# Designing a minibinder for a DUF4099 domain-containing protein

The target is a DUF4099 domain-containing protein from Odoribacteraceae.

Target sequence: MNLKTYYQNLEVAQPNNSLELNPELIEKFKNQVAVLPTPVKVGDEMTVIDFKGENPQQLQLVCALGEEEVKEIKYTQLVRASQKGDITPDDIPCDPAIEQKHGDKLRFIYSFAKNMMLDQLILALKGKTIVLCGQVETPAVYAGTKTKMQIKKFAYLEE

Starting binder: VSEEEEDELTAETSRVFLRLLAEKLEGADPDYFLRAMAETARNFFTPRQQRVFWREAREAFRELYGPESDAYFDEFVQ

A model of the two together, with the target as the first chain:
Amino acid sequence: MNLKTYYQNLEVAQPNNSLELNPELIEKFKNQVAVLPTPVKVGDEMTVIDFKGENPQQLQLVCALGEEEVKEIKYTQLVRASQKGDITPDDIPCDPAIEQKHGDKLRFIYSFAKNMMLDQLILALKGKTIVLCGQVETPAVYAGTKTKMQIKKFAYLEE
Amino acid sequence: VSEEEEDELTAETSRVFLRLLAEKLEGADPDYFLRAMAETARNFFTPRQQRVFWREAREAFRELYGPESDAYFDEFVQ
Repeated sequence: MNLKTYYQNLEVAQPNNSLELNPELIEKFKNQVAVLPTPVKVGDEMTVIDFKGENPQQLQLVCALGEEEVKEIKYTQLVRASQKGDITPDDIPCDPAIEQKHGDKLRFIYSFAKNMMLDQLILALKGKTIVLCGQVETPAVYAGTKTKMQIKKFAYLEE
Repeated sequence: VSEEEEDELTAETSRVFLRLLAEKLEGADPDYFLRAMAETARNFFTPRQQRVFWREAREAFRELYGPESDAYFDEFVQ
């Protein structure tokens, strides 16, 4: 069950016998949320317009999504495998709708990145459309504690 | 208004806020969602209210990322 469904079910199930919520505070929060950047979603198509960062750990792709939205994607997200190495982006199936739409024009970035120097990868990606083709959650350990991380399958579109 | 009633109002407000964040940030990495929640706590709640918010936030985070993420949540919130 997702969080949206969970809270919708709570609203139906619980009687309201508490103090009334502050509508001005809620409206202020809605306005603040409206300007938050949307996460990259499976199926998003973005144009790489620039790069930021001095080293691979800091490198970010600056991407245009549509006419108005700019997203920054860490380079490490393009090439991240699971911490144990048992899941890589190559193990993730491409979403069938994306595969149908783009077919053999999809060039999966993880496969190419591991055989390229970083400067070569930057030159190959600048100006390209990239697509988030799929993602999976995998176990992770961070700062000595267990959690989850997302492994993402990105592709660029060959012209 | 008792402290218990104020805490319950904060909890209800928090649940509304967390729902709005989850809708906006669907598919976000856990660290991005945590940072958004931290900004919310800091901008909208007093220190007492923040304790209530973080209890609600733990349940939301666990629903999104699973119960094994509790330790990561706790490390971040500290």

All structures and binding outcomes here are computed, and none has been measured.

## The binder's helices and the loop after helix 1

The first design changes phenylalanine 17 to tryptophan and leucine 21 to glutamine, both in the binder's helix 1. Phe17 lies against the target's Leu25, Ile26 and Phe29, and Leu21 meets that same Phe29. The design ranks far worse than its parent, the starting binder. It has no reliable placement on the target. A larger ring may crowd this hydrophobic patch, and a polar amide suits it poorly, but either edit could be responsible.

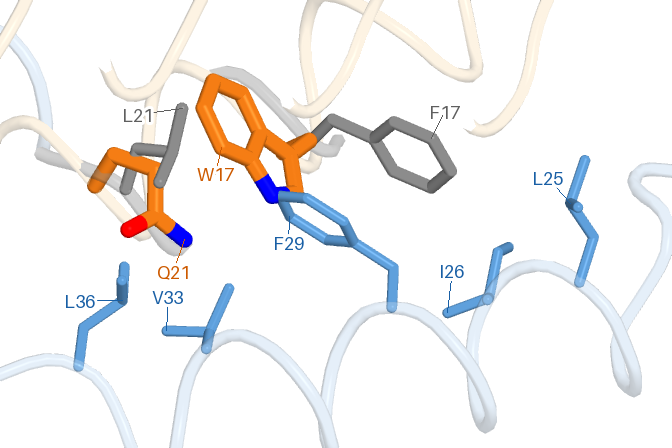
Phenylalanine 17 to tryptophan and leucine 21 to glutamine, laid onto the parent's pose near target Leu25, Ile26 and Phe29, with old side chains gray, new ones orange and target residues blue. Each close-up shows one of several predicted models, with close polar atoms joined by dashes; the discussion ignores those that don't recur across predictions.

In helix 4, serine 69 to alanine and alanine 71 to serine alter residues that rest on the target's Thr147 and Thr145, respectively. The ranking is essentially unchanged, and the parent stays. Ala69 makes no lasting contact and Ser71 only grazes the target's Thr145, suggesting that these small contacts contribute little.

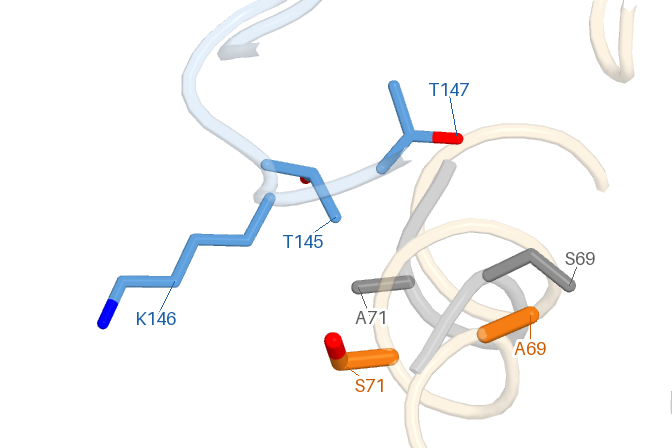
Serine 69 to alanine and alanine 71 to serine, beside target Thr145, Lys146 and Thr147.

Next come alanine 28 to tyrosine, tyrosine 32 to tryptophan and glutamate 68 to aspartate. Ala28, in the loop after helix 1, brushes the target's Pro39. Tyr32, in helix 2, hydrogen-bonds to the backbone of target Pro37, and Glu68, in helix 4, skims target Lys146 and Thr147. This design is predicted to bind far worse, and its pose is uncertain. The added aromatic bulk may be too much beside the target's proline-containing loop.

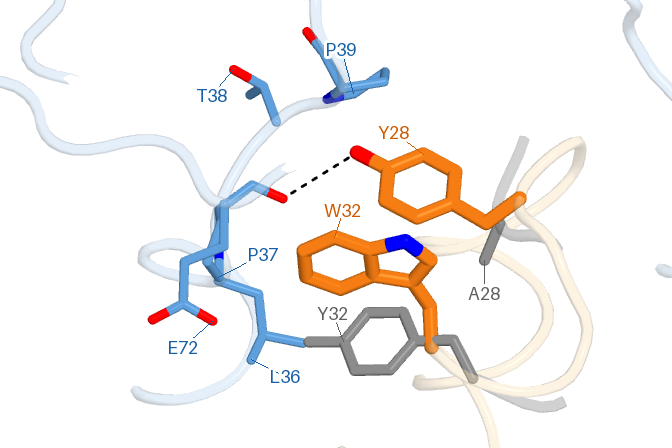
Tyrosine 32 to tryptophan and alanine 28 to tyrosine, by target Leu36, Pro37, Thr38 and Pro39.

Glycine 27 to aspartate is paired with tyrosine 72 to leucine. The loop glycine lightly touches the target's Pro39 and Lys152, while Tyr72, in helix 4, leans on target Tyr142 and Thr147. The pair ranks far worse. No dependable complex emerges to show why, although glycine allows backbone angles that other residues find costly, so the loop may be strained.

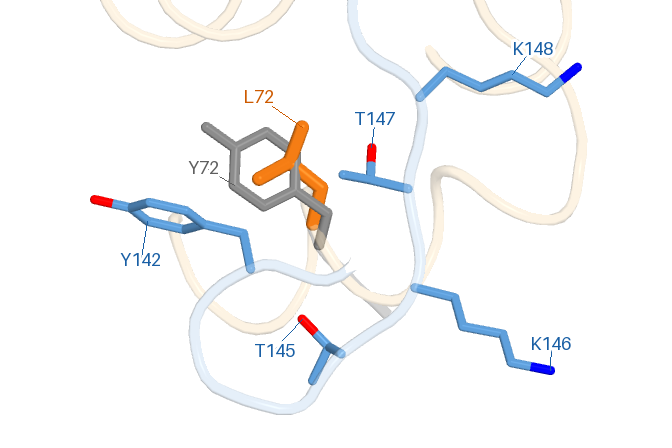
Tyrosine 72 to leucine, laid onto the parent's pose near target Tyr142 and Thr147.

Another design combines phenylalanine 17 to tyrosine, on the target's Leu25, Ile26 and Phe29, with aspartate 29 to glutamine, at a loop residue that hydrogen-bonds to target Gln77. It is predicted to bind far worse, with no settled pose. Burying a hydroxyl among hydrocarbons could be costly, as could removing the loop's negative charge.

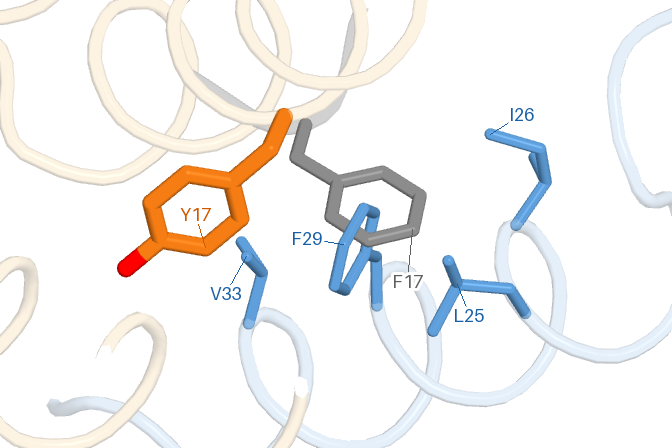
Phenylalanine 17 to tyrosine, with target Leu25, Ile26, Phe29 and Val33.

Leucine 20 to glutamine comes with asparagine 43 to glutamate. Leu20, in helix 1, sits against the target's Phe29 and Lys30, and Asn43, in helix 2, just reaches target Gln32. The result ranks far worse and cannot be positioned with confidence. Glutamine is probably a poor cover for an aromatic ring, though the added charge may matter too.

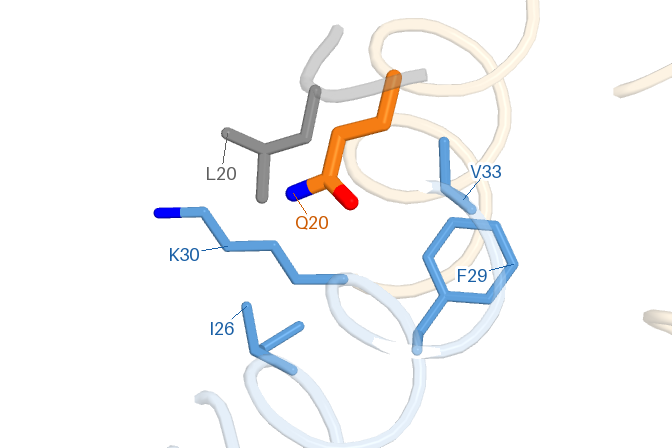
Leucine 20 to glutamine, facing target Ile26, Phe29, Lys30 and Val33.

## The rim of the interface

Glutamate 8 to aspartate shortens a helix 1 residue with no consistent target contact, and alanine 60 to serine alters a helix 3 residue lying on the target's Leu3. This design ranks better and becomes the parent, carrying both edits forward. Asp8 grazes the target's Gln14, Pro15 and Asn16, while Ser60 has no stable partner.

The larger changes are elsewhere. The binder's Arg19 and Ala22 let go of the target's N-terminal segment, giving up a salt bridge to Glu11. Meanwhile binder Pro30 settles on target Tyr142 and Met149, and binder Lys24 on target Ala34. The benefit may come from this redistribution, which cannot be assigned to either edit.

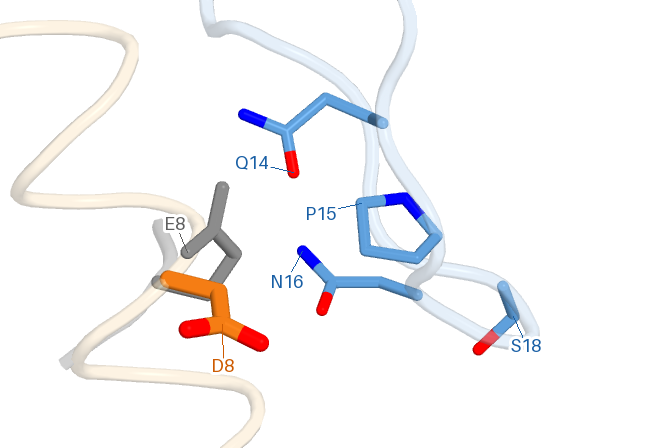
Glutamate 8 to aspartate, near target Gln14, Pro15 and Asn16.

Threonine 13 to leucine and tyrosine 72 to tryptophan follow. Thr13, in helix 1, skirts the target's Leu21, Leu25 and Ile26, and Tyr72 now lies on target Tyr142, Ala143 and Thr145. The design is predicted to bind worse. Leu13 meets the target's Ile26, but the pose shifts, leaving Trp72 on target Thr145 and Thr147 and pulling binder Pro30 off target Tyr142 and Met149. Renewed contact with the target's N-terminal segment apparently does not compensate.

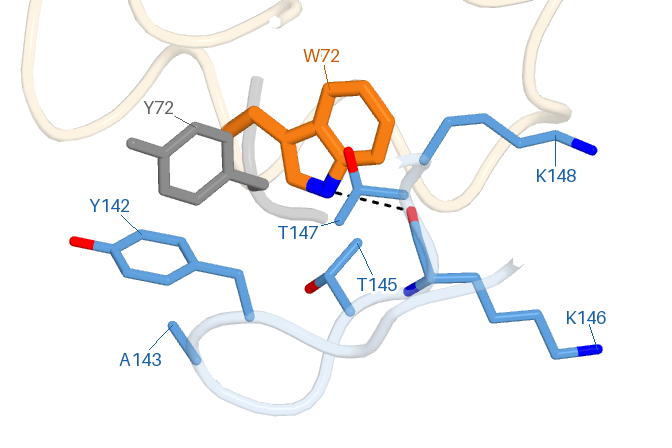
Tyrosine 72 to tryptophan, among target Tyr142, Ala143, Thr145 and Thr147.

## Around the target's Phe29 and the loop that follows

The next edits are phenylalanine 17 to leucine and phenylalanine 44 to histidine. Both rings touch the target's Leu25 and Phe29; Phe17 also reaches Ile26, and Phe44, from helix 2, reaches Lys28 and Gln32. The design ranks far worse. Leu17 retains only the target's Phe29, while His44 keeps most of the old packing and hydrogen-bonds to target Gln32. That bond seems a poor return for reduced hydrophobic coverage, and binder Pro30 also leaves target Tyr142.

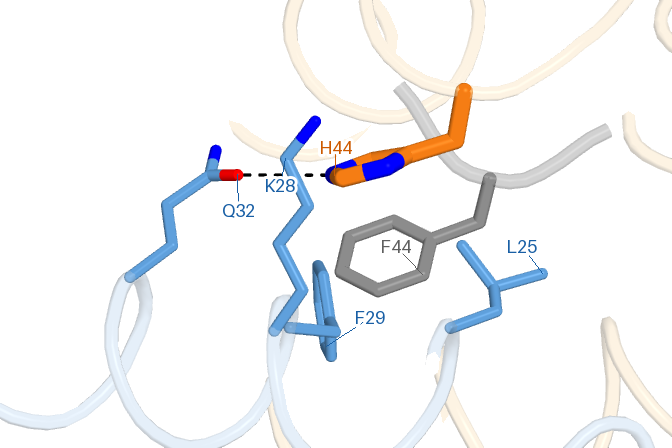
Phenylalanine 44 to histidine, against target Leu25, Lys28, Phe29 and Gln32.

Threonine 40 to asparagine and phenylalanine 44 to tryptophan change helix 2 residues that both contact the target's Phe29. Predicted binding is far worse, and no convincing pose is found. Asparagine lacks threonine's methyl group and tryptophan needs extra room, so either could spoil a close fit.

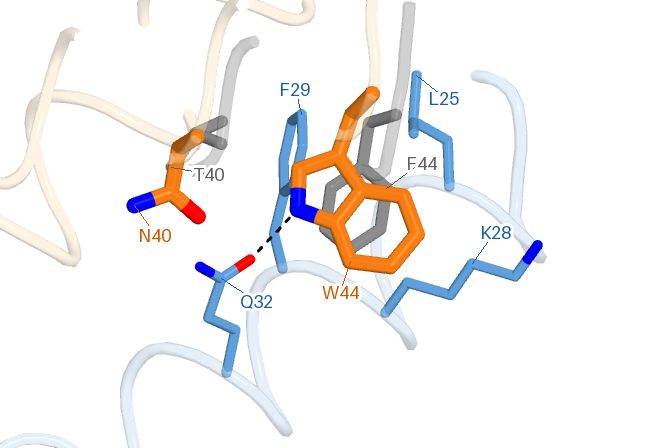
Phenylalanine 44 to tryptophan and threonine 40 to asparagine, around target Leu25, Lys28, Phe29 and Gln32.

Lysine 24 to threonine is tried with aspartate 29 to methionine. Lys24, in helix 1, runs along the target's Val33, Ala34, Leu36 and Thr38 and hydrogen-bonds to the Ala34 backbone. In this parent, Asp29 forms a salt bridge with target Arg80. The design ranks far worse, its placement unresolved. Threonine lacks lysine's reach and methionine cannot pair with a charge, so both sites probably suffer.

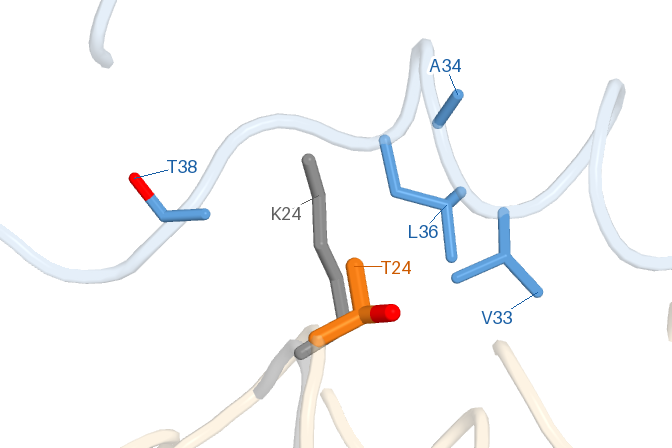
Lysine 24 to threonine, laid onto the parent's pose beside target Val33, Ala34, Leu36 and Thr38.

One design joins tyrosine 32 to tryptophan, phenylalanine 44 to isoleucine and glutamate 68 to tyrosine. The old residues contact, respectively, the target's Pro37, the patch around its Phe29, and its Lys146. It is predicted to bind far worse and lacks a trustworthy pose. This is another setback involving Trp32 and another involving the loss of Phe44, but the causes remain entangled.

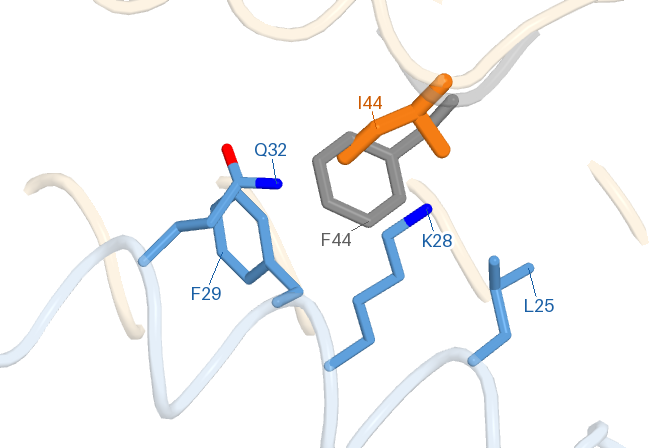
Phenylalanine 44 to isoleucine, laid onto the parent's pose at target Leu25, Lys28, Phe29 and Gln32.

Tyrosine 32 to methionine is combined with glutamate 68 to aspartate. Tyr32 both touches the target's Pro37 and hydrogen-bonds to its backbone, while Glu68 lies against target Lys146. The design ranks better, and both edits pass into the new parent. Met32 rests on the target's Pro39, and Asp68 adds a salt bridge to target Lys146. A flexible hydrophobic chain may suit the proline loop, and the shorter acid may place its charge better. Since Asp68 also appeared in a design that ranked far worse, its neighbors in that design look more suspect.

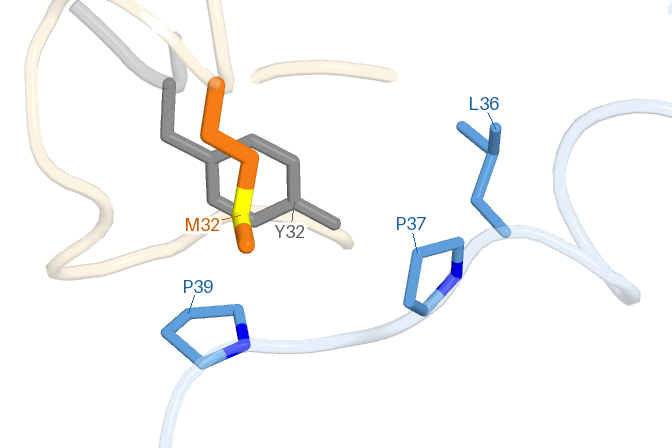
Tyrosine 32 to methionine, next to target Leu36, Pro37 and Pro39.

## The target's strands and helical face

Glutamate 63 to glutamine accompanies tyrosine 72 to arginine. Glu63, in helix 3, hydrogen-bonds through its backbone to the target's Lys148, and Tyr72 covers target Tyr142 and Ala143. The design is predicted to bind far worse. Arg72 still touches the target's Tyr142, but the binder shifts, Gln63 loses its contact, and binder Asp29 gives up the parent's salt bridges to target Lys74 and Arg80. A positive charge may be unwelcome on this lysine-rich face.

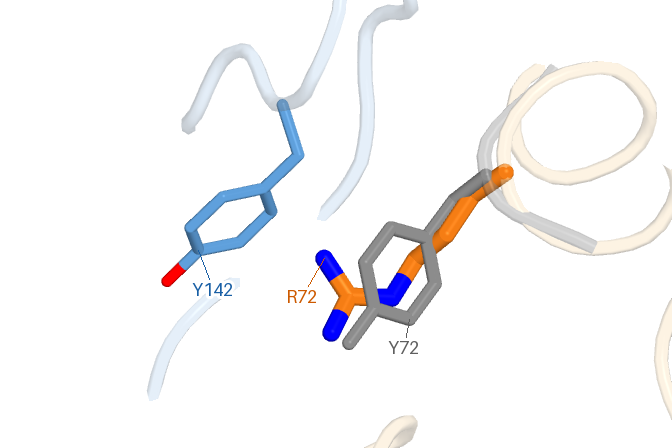
Arginine replacing tyrosine 72 beside target Tyr142, with the old binder laid onto the new pose.

Asparagine 43 to tyrosine and aspartate 68 to tryptophan replace residues that make, respectively, a hydrogen bond to the target's Gln32 and the salt bridge to its Lys146. This combination ranks far worse. In a shifted pose, Tyr43 lies on target Lys28 and Trp68 on target Thr145, and binder Asp29 again loses its salt bridges. The large rings seem to gain local packing at the expense of the overall fit.

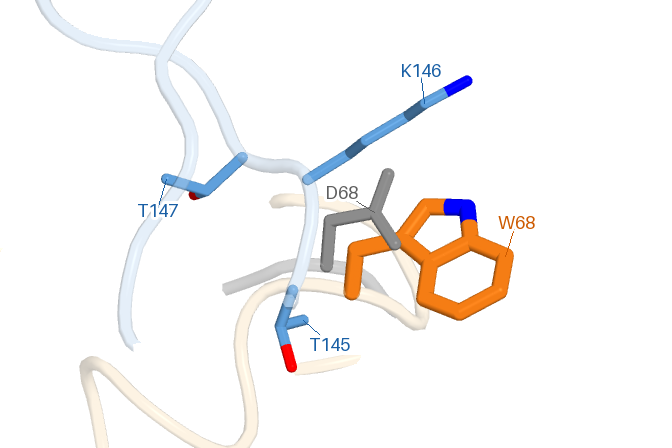
Aspartate 68 to tryptophan near target Thr145, Lys146 and Thr147, with the old binder laid onto the new pose.

Back in helix 1, phenylalanine 17 to valine alters the residue on the target's Leu25, Ile26 and Phe29, and leucine 18 to alanine trims one with no regular target contact. The design is predicted to bind far worse, without a well-defined pose. Valine probably leaves the patch underfilled, although losing Leu18 could also weaken the binder's own fold.

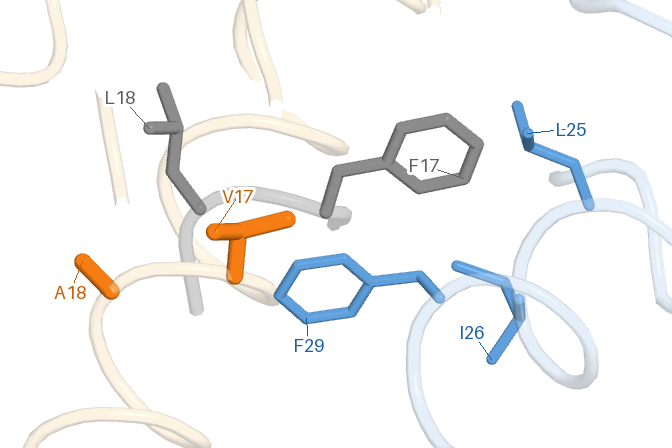
Phenylalanine 17 to valine and leucine 18 to alanine, with target Leu25, Ile26 and Phe29.

The same helix next takes glutamate 12 to glutamine, arginine 19 to leucine and leucine 20 to valine. Glu12 touches the target's Leu21, Arg19 has no steady partner, and Leu20 covers target Phe29 and Lys30. The design ranks far worse. Val20 keeps those contacts and adds target Val33, Gln12 moves to target Asn17, and Leu19 finds target Tyr7 and Gln8. As the pose shifts, binder Asp29 leaves target Lys74, Tyr142 and Met149. Once more, gripping the N-terminal segment appears to cost more valuable contacts.

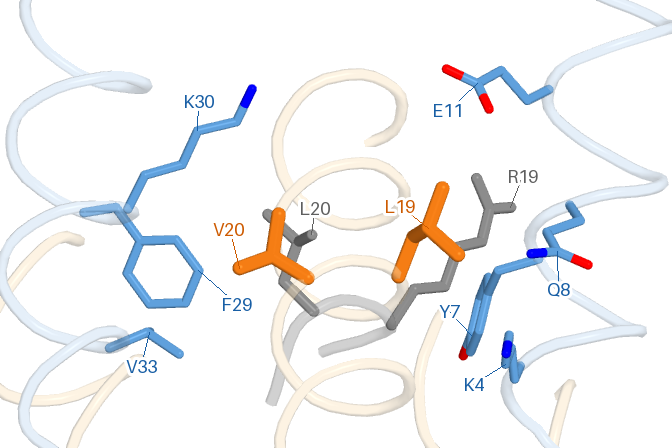
Leucine 20 to valine and arginine 19 to leucine, with target Tyr7, Gln8, Phe29, Lys30 and Val33.

Valine 16 to methionine, glutamate 63 to leucine and tyrosine 72 to leucine arrive together. Val16, in helix 1, touches the target's Ile26, the Glu63 backbone bonds to target Lys148, and Tyr72 lies on target Tyr142 and Ala143. Predicted to bind better, this design becomes the parent with all three edits. Met16 spans the target's Leu21 and Ile26, Leu63 keeps the backbone bond, and Leu72 sits on target Tyr142 and Thr145. Wider hydrophobic coverage is a plausible reason, though no edit is isolated. Leu72 is evidently acceptable here, so its earlier poor showing may reflect the accompanying Asp27 or the different parent.

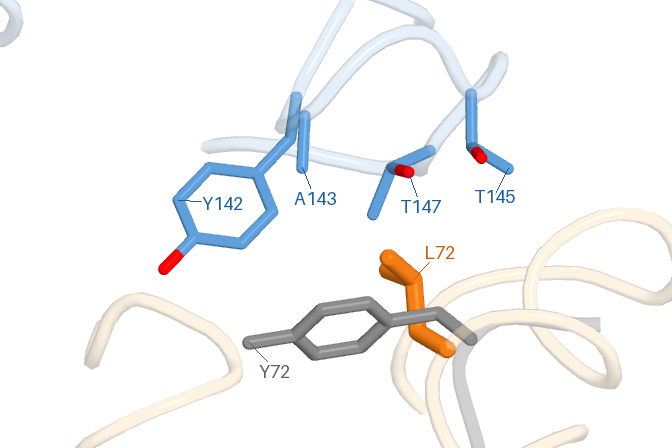
Tyrosine 72 to leucine, with target Tyr142, Ala143, Thr145 and Thr147.

Aspartate 29 to tyrosine is paired with threonine 40 to tyrosine. Asp29 forms salt bridges with the target's Lys74 and Arg80 and nestles against its Gln77, Tyr142 and Met149, while Thr40 touches target Phe29. The design ranks far worse, and its position on the target is indeterminate. Tyrosine removes the charge at one site and probably overfills both.

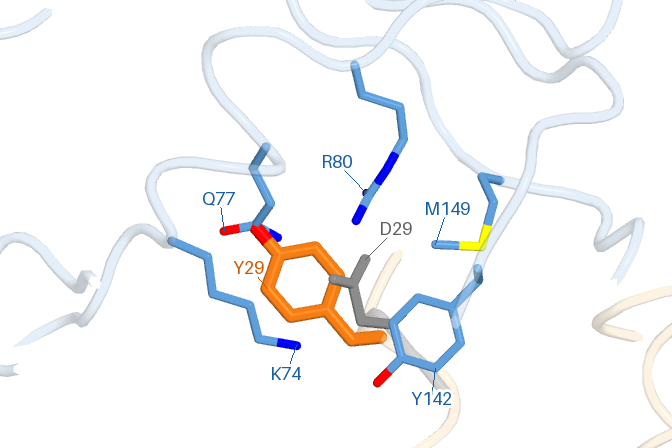
Aspartate 29 to tyrosine, laid onto the parent's pose among target Lys74, Gln77, Arg80, Tyr142 and Met149.

## The whole complex

The best design carries Asp8, Met16, Met32, Ser60, Leu63, Asp68 and Leu72. It ranks far better than the start, and its interface is predicted with confidence.

Final binder: VSEEEEDDLTAETSRMFLRLLAEKLEGADPDMFLRAMAETARNFFTPRQQRVFWREARESFRLLYGPDSDALFDEFVQ

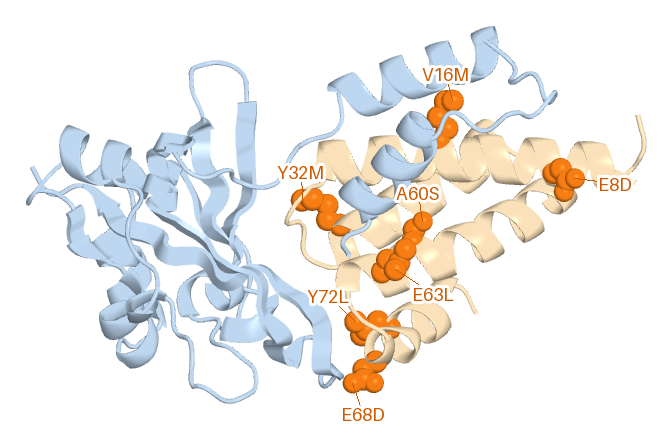
The final complex, with the target pale blue, the binder pale orange and side chains that differ from the start as orange spheres.

## What this target wants

The predictions favor hydrophobic coverage of the target's Leu25, Ile26 and Phe29. On the binder, that means phenylalanines at 17 and 44, leucines at 20 and 21, a compact threonine at 40 and a longer chain such as methionine at 16. Every design replacing either phenylalanine ranks far worse, although each also carries other edits.

They also favor a small acid at binder position 29, facing the target's Lys74 and Arg80, with binder Pro30 and Asp31 engaging target Tyr142. Between these regions, the binder's long Lys24 reaches the backbone of target Ala34, Met32 covers target Pro39, and Asn43 bonds to target Gln32. Leucine at binder position 72 suits the strand face, where positions 63 and 65 hydrogen-bond through their backbones to target Lys148. The Asp68 salt bridge is not among the final contacts, so it seems less central.

The predictions disfavor polar replacements on the hydrophobic patch, loss of the charge at binder position 29, new bulky aromatics at 28, 32, 40, 43 or 68, and tryptophan or arginine at 72. Extra contact with the target's N-terminal segment is best avoided when it draws the binder's Asp29 and Pro30 away from target Tyr142.